Client: What surface does this nanobody cover on its target, the HigA family addiction module antidote protein from Pseudomonadota?

The target sequence is: MRTLGYVTPGDVLREEFLEPLAISGRQLARDIGVAPNRISQLLKGERSVTAETALLLAKRFETSPEFWLNLQNSHDLEKARDKLSASGLSFPEWGPHSSVL

The starting nanobody is: QVQLQESGGGLEQAGDSLRLSCAASGLTPRFYADGWFRQAPGKEREFVAYISSAGALIYYTNSVKGRFTISRDNAKNTVYLQMNSLKPEDTAVYYCARQERYDYYDREELYDYWGQGTQVTVSS

Structure prediction before any mutation:
């Protein structure tokens, strides 16, 4: 696959949902009632998933909203970890989030 | 409903490689993901690897990163776990599982269907 932990929510949206369902970004924007450039920016990795967008995508594609928000958080954490690690910092391994209340 | 069947387990020596297969049969939902879990003797079942149906999303537990590779062949309805550089600590029964709604990847209670398991034994 293309990434080693750097997949964006837009990559997942394109590859797991839009392409297999043959749905364009424009059609998705119509389906969920947002401007087309919000979807195009999301697909390009130029826009973050907000809670509102997560709810709209969850409804459209029958996911949980947390699925989208966790993708965004994981992407942001990996990006930040890489940046800080390039400056010489190291980080412990934290437990899986499934043990968090 | 879906049935999952693992195969490919066996006895290997440390440093060797082994490939597990998980064949799925039955109805394929529109959205799904598959995972591998393992249970060593006397331990709780633990997450190993995850792959979404189109393969865009892949996760591994830290102890197998760089050694194990999950992949899929949707024409055969089969998920694979390639296990390289095997260690005695990899000895376990390996289970494949299917999640029929995208959710947390590493929580076994969020998987809807499970195979019966295949034994992998790695001797030093």
């Amino acid at each position: 696959m293309r990434t080693l932990g750097y997949v964006t929510p837009g990559d997942v949206l394109r590859e797991e949902f839009l392409e297999p369902l043959a749905i364009s970004g424009r059609q998705l924007a119509r389906d969920i009632g947002v401007a087309p450039n919000r979807i195009s920016q999301l697909l390009k990795g130029e826009r973050s998933v907000t809670a509102e967008t997560a709810l709209l995508l969850a409804k459209r594609f029958e996911t949980s909203p947390e699925f989208w928000l966790n993708l965004q958080n994981s992407h942001d954490l990996e990006k930040a970890r890489d940046k800080l690690s390039a400056s010489g910092l190291s980080f412990p391994e934290w437990g899986p989030h499934s043990s968090v209340l | 409903q879906v049935q999952l069947q693992e195969s490919g387990g066996g006895l290997e020596q440390a440093g060797d490689s082994l490939r597990l297969s998980c064949a799925a049969s039955g109805l394929t939902p529109r959205f799904y993901a598959d995972g591998w879990f393992r249970q060593a003797p006397g331990k709780e079942r633990e997450f190993v690897a995850y792959i979404s149906s189109a393969g865009a999303l892949i996760y591994y537990t830290n102890s197998v990163k760089g050694r194990f590779t999950i992949s899929r062949d949707n024409a055969k309805n089969t998920v694979y776990l390639q296990m390289n550089s095997l260690k005695p600590e990899d000895t376990a029964v390996y289970y494949c599982a299917r999640q029929e709604r995208y959710d947390y990847y590493d929580r076994e209670e969020l998987y809807d269907y499970w195979g019966q398991g295949t034994q992998v034994t790695v001797s030093s």

Consultant: It covers a mostly helical patch. The binder's CDR2 loop hydrogen-bonds to target Glu16, while binder Phe31, Leu57 and Tyr102 lie against a surface that includes target Phe17, Leu21, Phe67 and Leu71. Numbering is sequential along each chain, with no antibody scheme. Nothing here is measured: all structures and binding effects are model predictions. Each mutant is compared with the reference, the best design so far.

Client: What happens with A54P and G55H together in CDR2?

Consultant: The pair is predicted to be very harmful. Both original residues hydrogen-bond to target Glu16 through their backbones, and the mutant has no reliable placement. Proline lacks an amide hydrogen and histidine adds bulk, so either could disturb the loop.

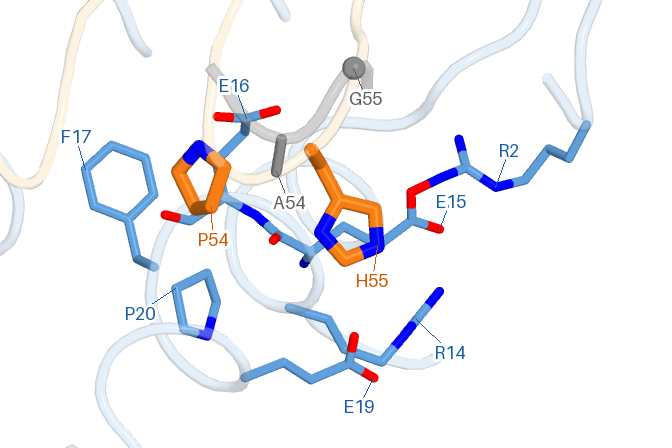
A54P and G55H are overlaid on the earlier design's pose near target Glu15, Glu16 and Pro20, with old side chains gray, new ones orange and target residues blue. Only one of the repeated predictions is pictured each time, with dashes for its possible hydrogen bonds; the discussion ignores those that don't recur across predictions.

Client: And Y102L, in CDR3?

Consultant: This mutation is predicted to be helpful, and the mutant becomes the reference. Leucine gives up tyrosine's hydrogen bond to target Glu16, still rests against Phe17, Thr63 and Phe67, and gains a backbone-to-backbone hydrogen bond with Ser64. Its binder neighbors Arg101 and Asp103 also gain contacts, suggesting that the smaller side chain lets CDR3 settle closer.

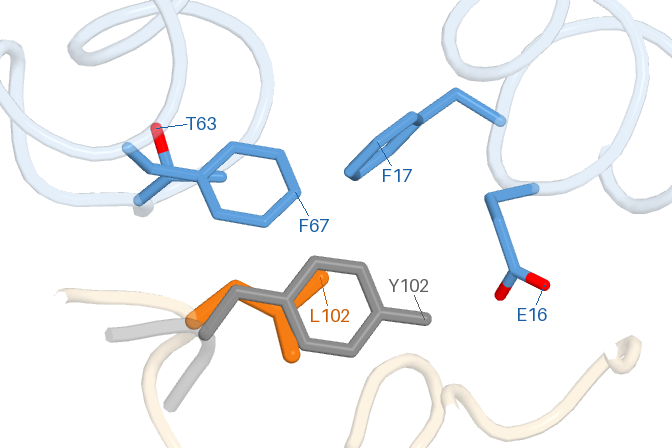
Y102L is shown with target Glu16, Phe17, Thr63 and Phe67.

Client: How does R30I fare in CDR1?

Consultant: It is predicted to be harmless, with no gain, so the reference stays. Arginine touches target Leu21, and isoleucine reaches Pro20 too. Contacts also change in CDR3, where losses at target Thr63 and Ser64 may offset the additions.

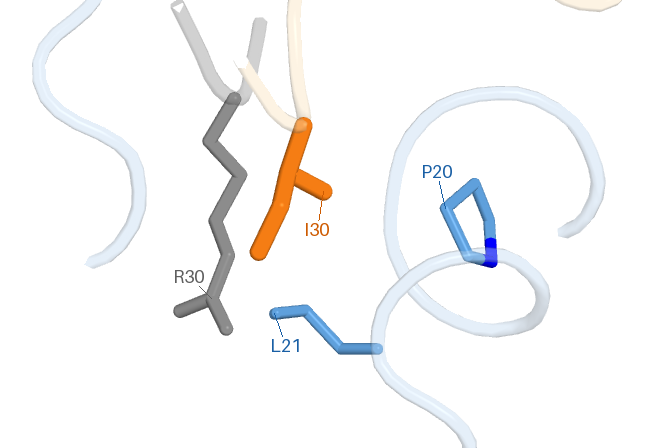
R30I is shown beside target Pro20 and Leu21.

Client: What about S53H in CDR2?

Consultant: The predicted effect is neutral, and serine stays. Both residues hydrogen-bond to target Glu16, and histidine also leans against it. Preserving that polar link may be why the larger ring is tolerated.

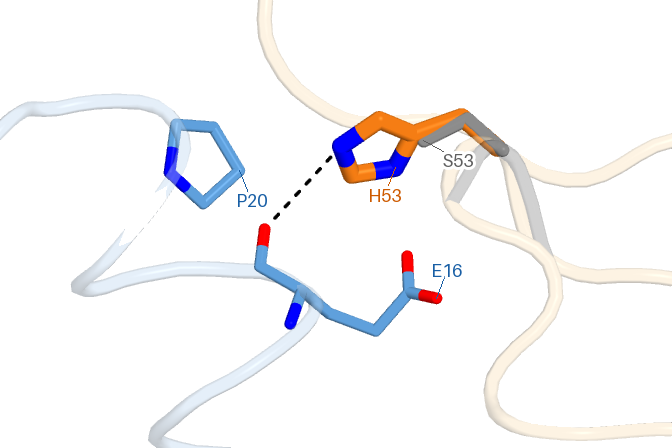
S53H appears with target Glu16 and Pro20.

Client: And next door, S52Y?

Consultant: That is predicted to be very harmful. Binder Ser52 hydrogen-bonds to target Glu16, whereas tyrosine only presses against Glu16 and Phe67. The nanobody shifts, and its Ser53 and Gly55 lose their bonds to that glutamate too. The ring is probably too large for this spot.

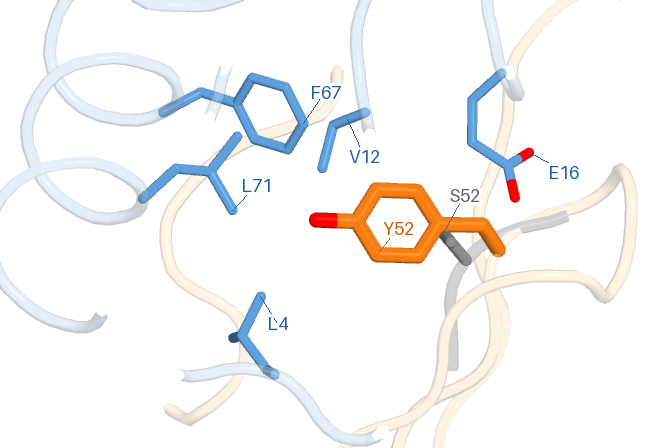
S52Y is drawn among target Val12, Glu16, Phe67 and Leu71.

Client: What if G55L in CDR2 comes with D106S in CDR3?

Consultant: Together they are predicted to be harmful. Leucine only grazes target Glu16, losing glycine's backbone bond, and serine drops aspartate's contact with target His97. The binder also moves. Either loss could be responsible.

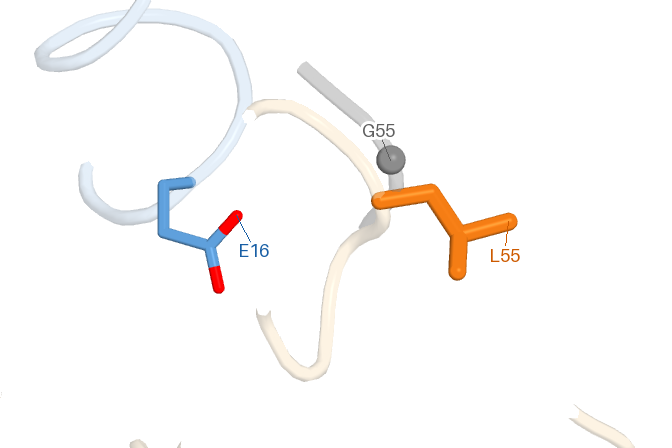
G55L is shown next to target Glu16.

Client: How about S52R with D106L?

Consultant: A very harmful combination, the model predicts. Binder Ser52 and Asp106 contact target Glu16 and His97 respectively, but the mutant cannot be placed with confidence. Arginine's charge might seem to suit glutamate, yet its bulk may not fit, and D106L could contribute as well.

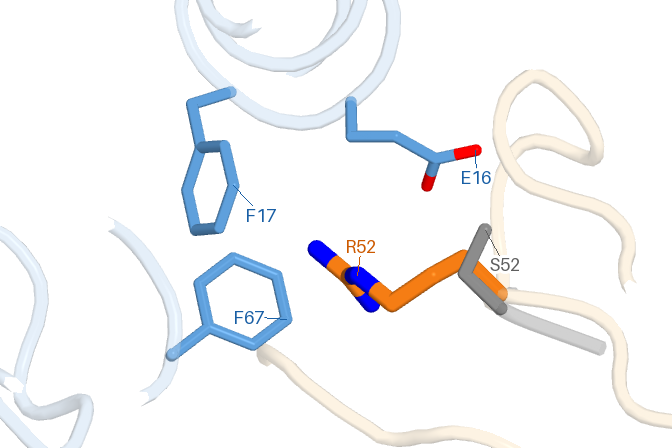
S52R appears with target Glu16, Phe17 and Phe67.

Client: What do F31W in CDR1 and Y104H in CDR3 do?

Consultant: They are predicted to be harmful as a pair. Tryptophan keeps phenylalanine's contacts with target Phe17 and Leu21 and adds Phe61 and Glu62. Histidine stays against target Glu66 and Asn70, adding a hydrogen bond to the latter. However, the binder shifts, losing a backbone bond to target Glu16 and packing at Thr63, which may outweigh the local gains.

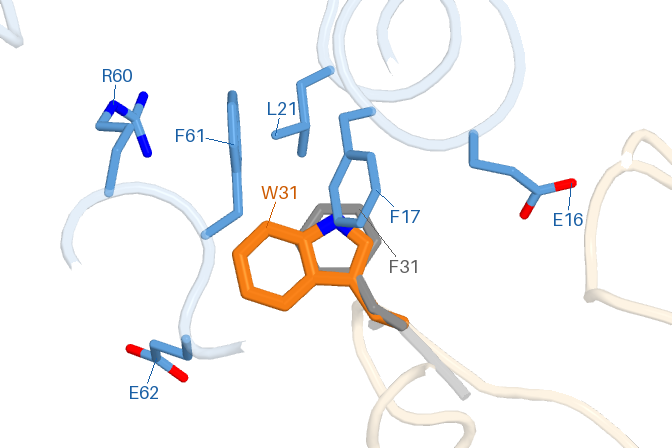
F31W is shown with target Phe17, Leu21, Phe61 and Glu62.

Client: Binder Asp103 sits near target Glu66, another negative charge. What does D103A do?

Consultant: It is predicted to be harmful. Alanine removes the repulsion, but also aspartate's hydrogen bond and packing with target Ser64, and merely brushes Phe67. The pose changes, and binder Leu102 loses its backbone bond to target Ser64. Aspartate's anchoring seems worth more than its charge costs.

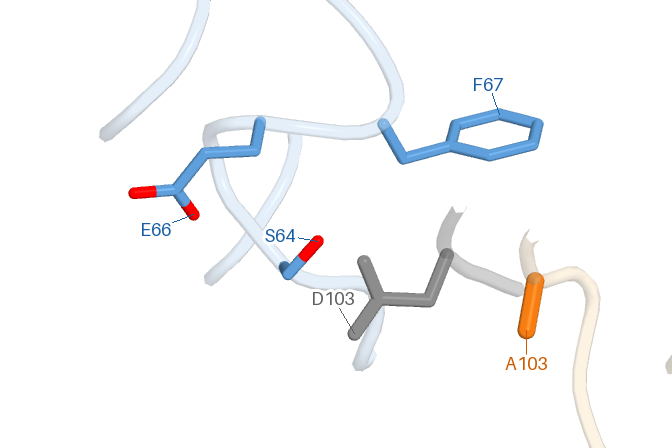
D103A is drawn with target Ser64, Glu66 and Phe67.

Client: And L57I in CDR2, with D106E?

Consultant: The model predicts this mutant to be very harmful. Isoleucine keeps leucine's contacts with target Val12 and Phe67 but loses Leu71, while glutamate stays on target His97 and adds a hydrogen bond. The binder moves, and CDR3 loses contacts at target Thr63 and Ser64. Even conservative swaps change shape, though neither is isolated here.

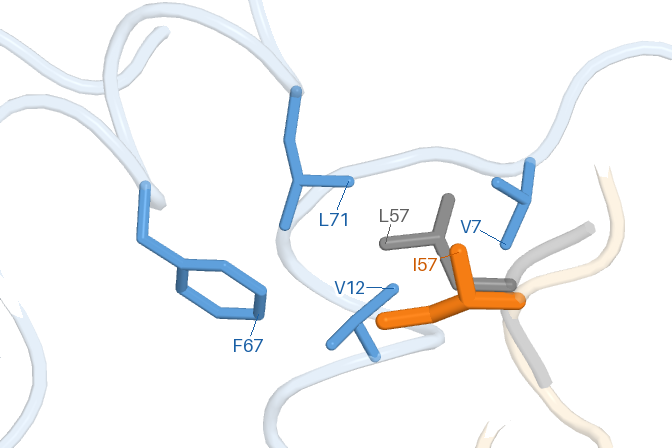
L57I is shown among target Val7, Val12, Phe67 and Leu71.

Client: What about G55A alone?

Consultant: Alanine is predicted to be harmless, though it isn't carried forward. It keeps glycine's backbone bond to target Glu16, so there appears to be room for a methyl group.

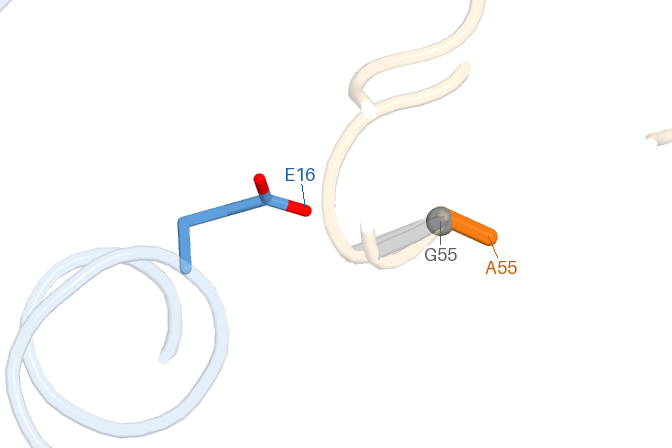
G55A appears beside target Glu16.

Client: And Y104S?

Consultant: The prediction is neutral, leaving the reference unchanged. Tyrosine's packing against target Glu66 and Asn70 gives way to a serine hydrogen bond with Asn70, apparently an even trade.

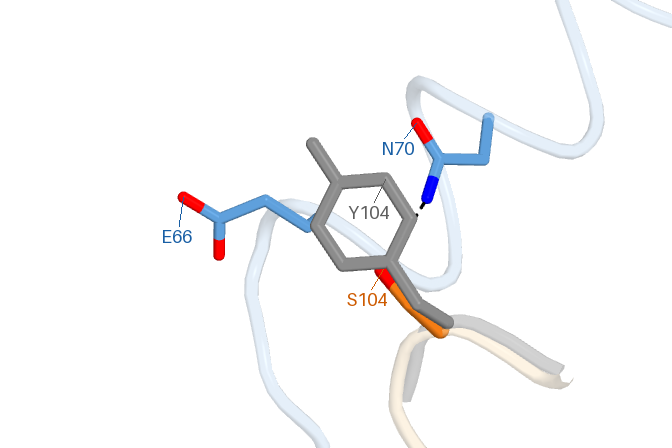
Y104S is shown with target Glu66 and Asn70.

Client: How does I58H in CDR2 turn out?

Consultant: It is predicted to be harmless but no better, so isoleucine stays. Histidine loses the contact with target Leu4, while binder Ala56 gains a backbone bond to target Arg2 and binder Asn62 meets target Glu93, perhaps compensating.

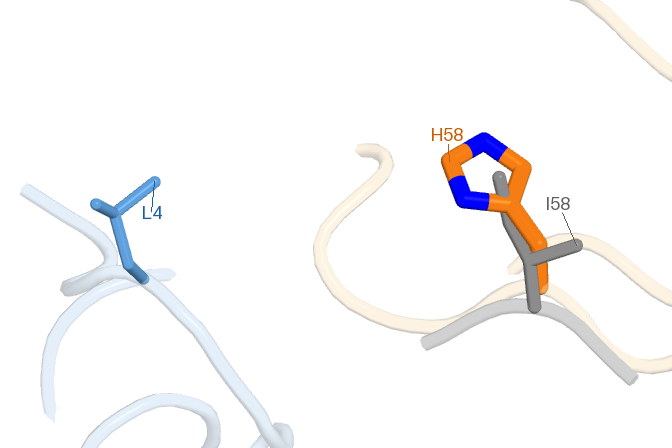
I58H is drawn near target Leu4.

Client: What comes of S52D with R101K in CDR3?

Consultant: This pairing is predicted to be harmful. Lysine touches target Thr63 as arginine does. Aspartate, however, replaces serine's hydrogen bond with a negative charge beside target Glu16, and binder Gly55 and Ala56 lose their backbone bonds there. Repulsion is the likely explanation, though S52D isn't seen alone.

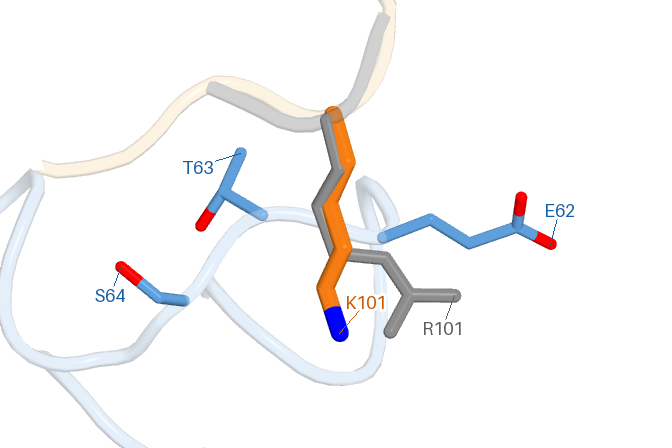
R101K is shown with target Glu62, Thr63 and Ser64.

Client: And R30N?

Consultant: A neutral change, by prediction, and arginine stays. Asparagine loses the contact with target Leu21 and finds no lasting replacement, suggesting this position contributes little.

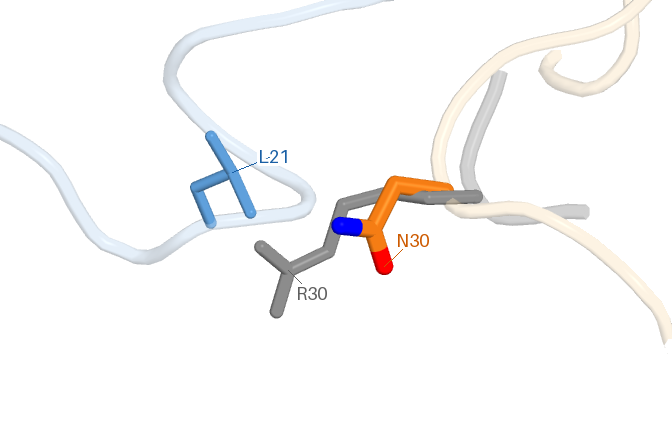
R30N appears near target Leu21.

Client: What does D103I do?

Consultant: It is predicted to be very harmful. Isoleucine's side chain cannot reproduce aspartate's hydrogen bond to target Ser64, and no dependable pose emerges. As with alanine, losing that polar anchor may be the cause, perhaps aggravated by branched bulk.

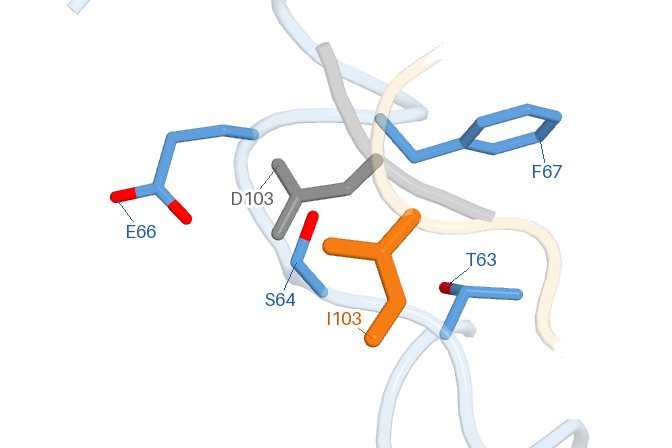
D103I is drawn with target Thr63, Ser64, Glu66 and Phe67.

Client: How about R101K with E108P, both in CDR3?

Consultant: The two are predicted to be helpful, and both join Y102L in the reference. Arginine's packing on target Thr63 becomes a light lysine touch on Glu62, Thr63 and Ser64. Binder position 108 has no stable target contact before or after. The contacts don't explain the gain, and neither mutation can take the credit alone.

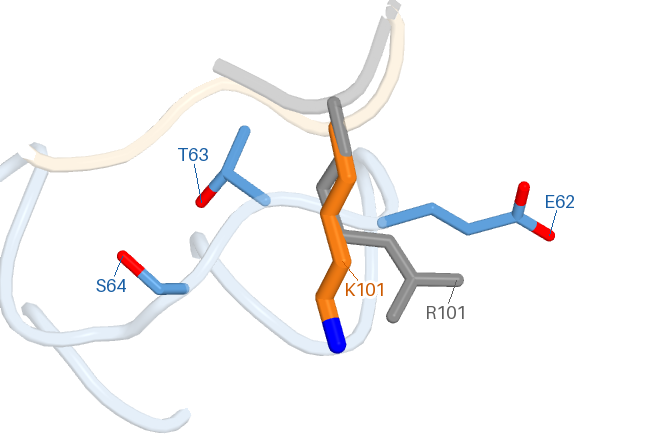
R101K appears beside target Glu62, Thr63 and Ser64.

Client: And A54L in CDR2?

Consultant: Leucine is predicted to be helpful here, and it enters the reference. It keeps alanine's backbone bond and packing with target Glu16 and extends to Pro20. That added nonpolar contact plausibly outweighs the backbone bond that binder Ser53 loses to target Glu16.

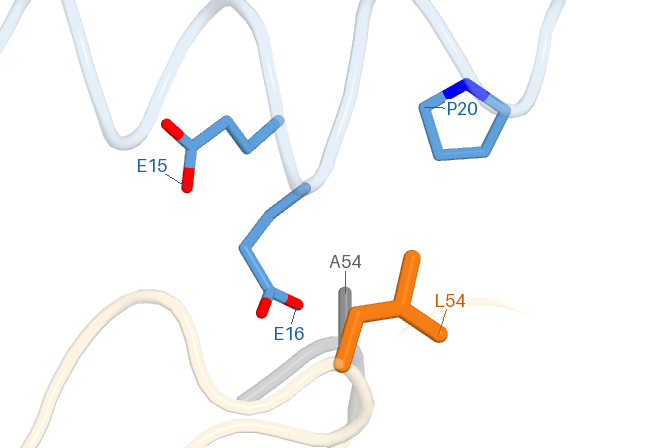
A54L is shown with target Glu15, Glu16 and Pro20.

Client: Which design is best overall?

Consultant: The one carrying A54L, R101K, Y102L and E108P. It is predicted to be far better than the start, with a confidently modelled interface.

Its sequence is: QVQLQESGGGLEQAGDSLRLSCAASGLTPRFYADGWFRQAPGKEREFVAYISSLGALIYYTNSVKGRFTISRDNAKNTVYLQMNSLKPEDTAVYYCARQEKLDYYDRPELYDYWGQGTQVTVSS

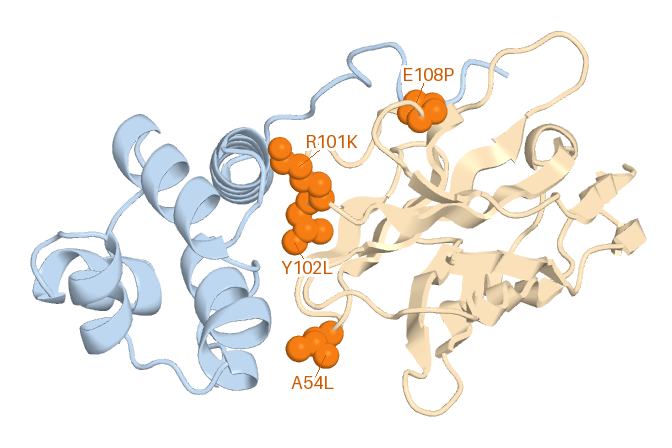
The whole final complex shows the target in pale blue and the binder in pale orange, with side chains that differ from the start as orange spheres.

Client: So what does this target want from a binder?

Consultant: The predictions favor a CDR2 loop whose positions 52 to 56 surround target Glu16 with hydrogen bonds. On the binder, that means small, polar Ser52, glycine or alanine at 55, and Leu54 reaching target Pro20. Binder Phe31, Leu57 and Leu102 cover the neighboring hydrophobic surface, with leucine preferred over tyrosine at 102. The Leu102 backbone and the polar Asp103 hold CDR3 against target Ser64. Binder positions 30, 53, 58 and 104 tolerate some change, and Lys101 and Pro108 are supported only as a pair.

The predictions argue against bulk or charge at binder position 52 and nonpolar replacements for Asp103. Paired mutations also counsel caution, with less certainty, about proline at 54, large residues at 55, tryptophan at 31, isoleucine at 57 and replacing Asp106. An extra contact seems a poor bargain when it shifts the binder and loosens its hold on target Glu16 or Ser64.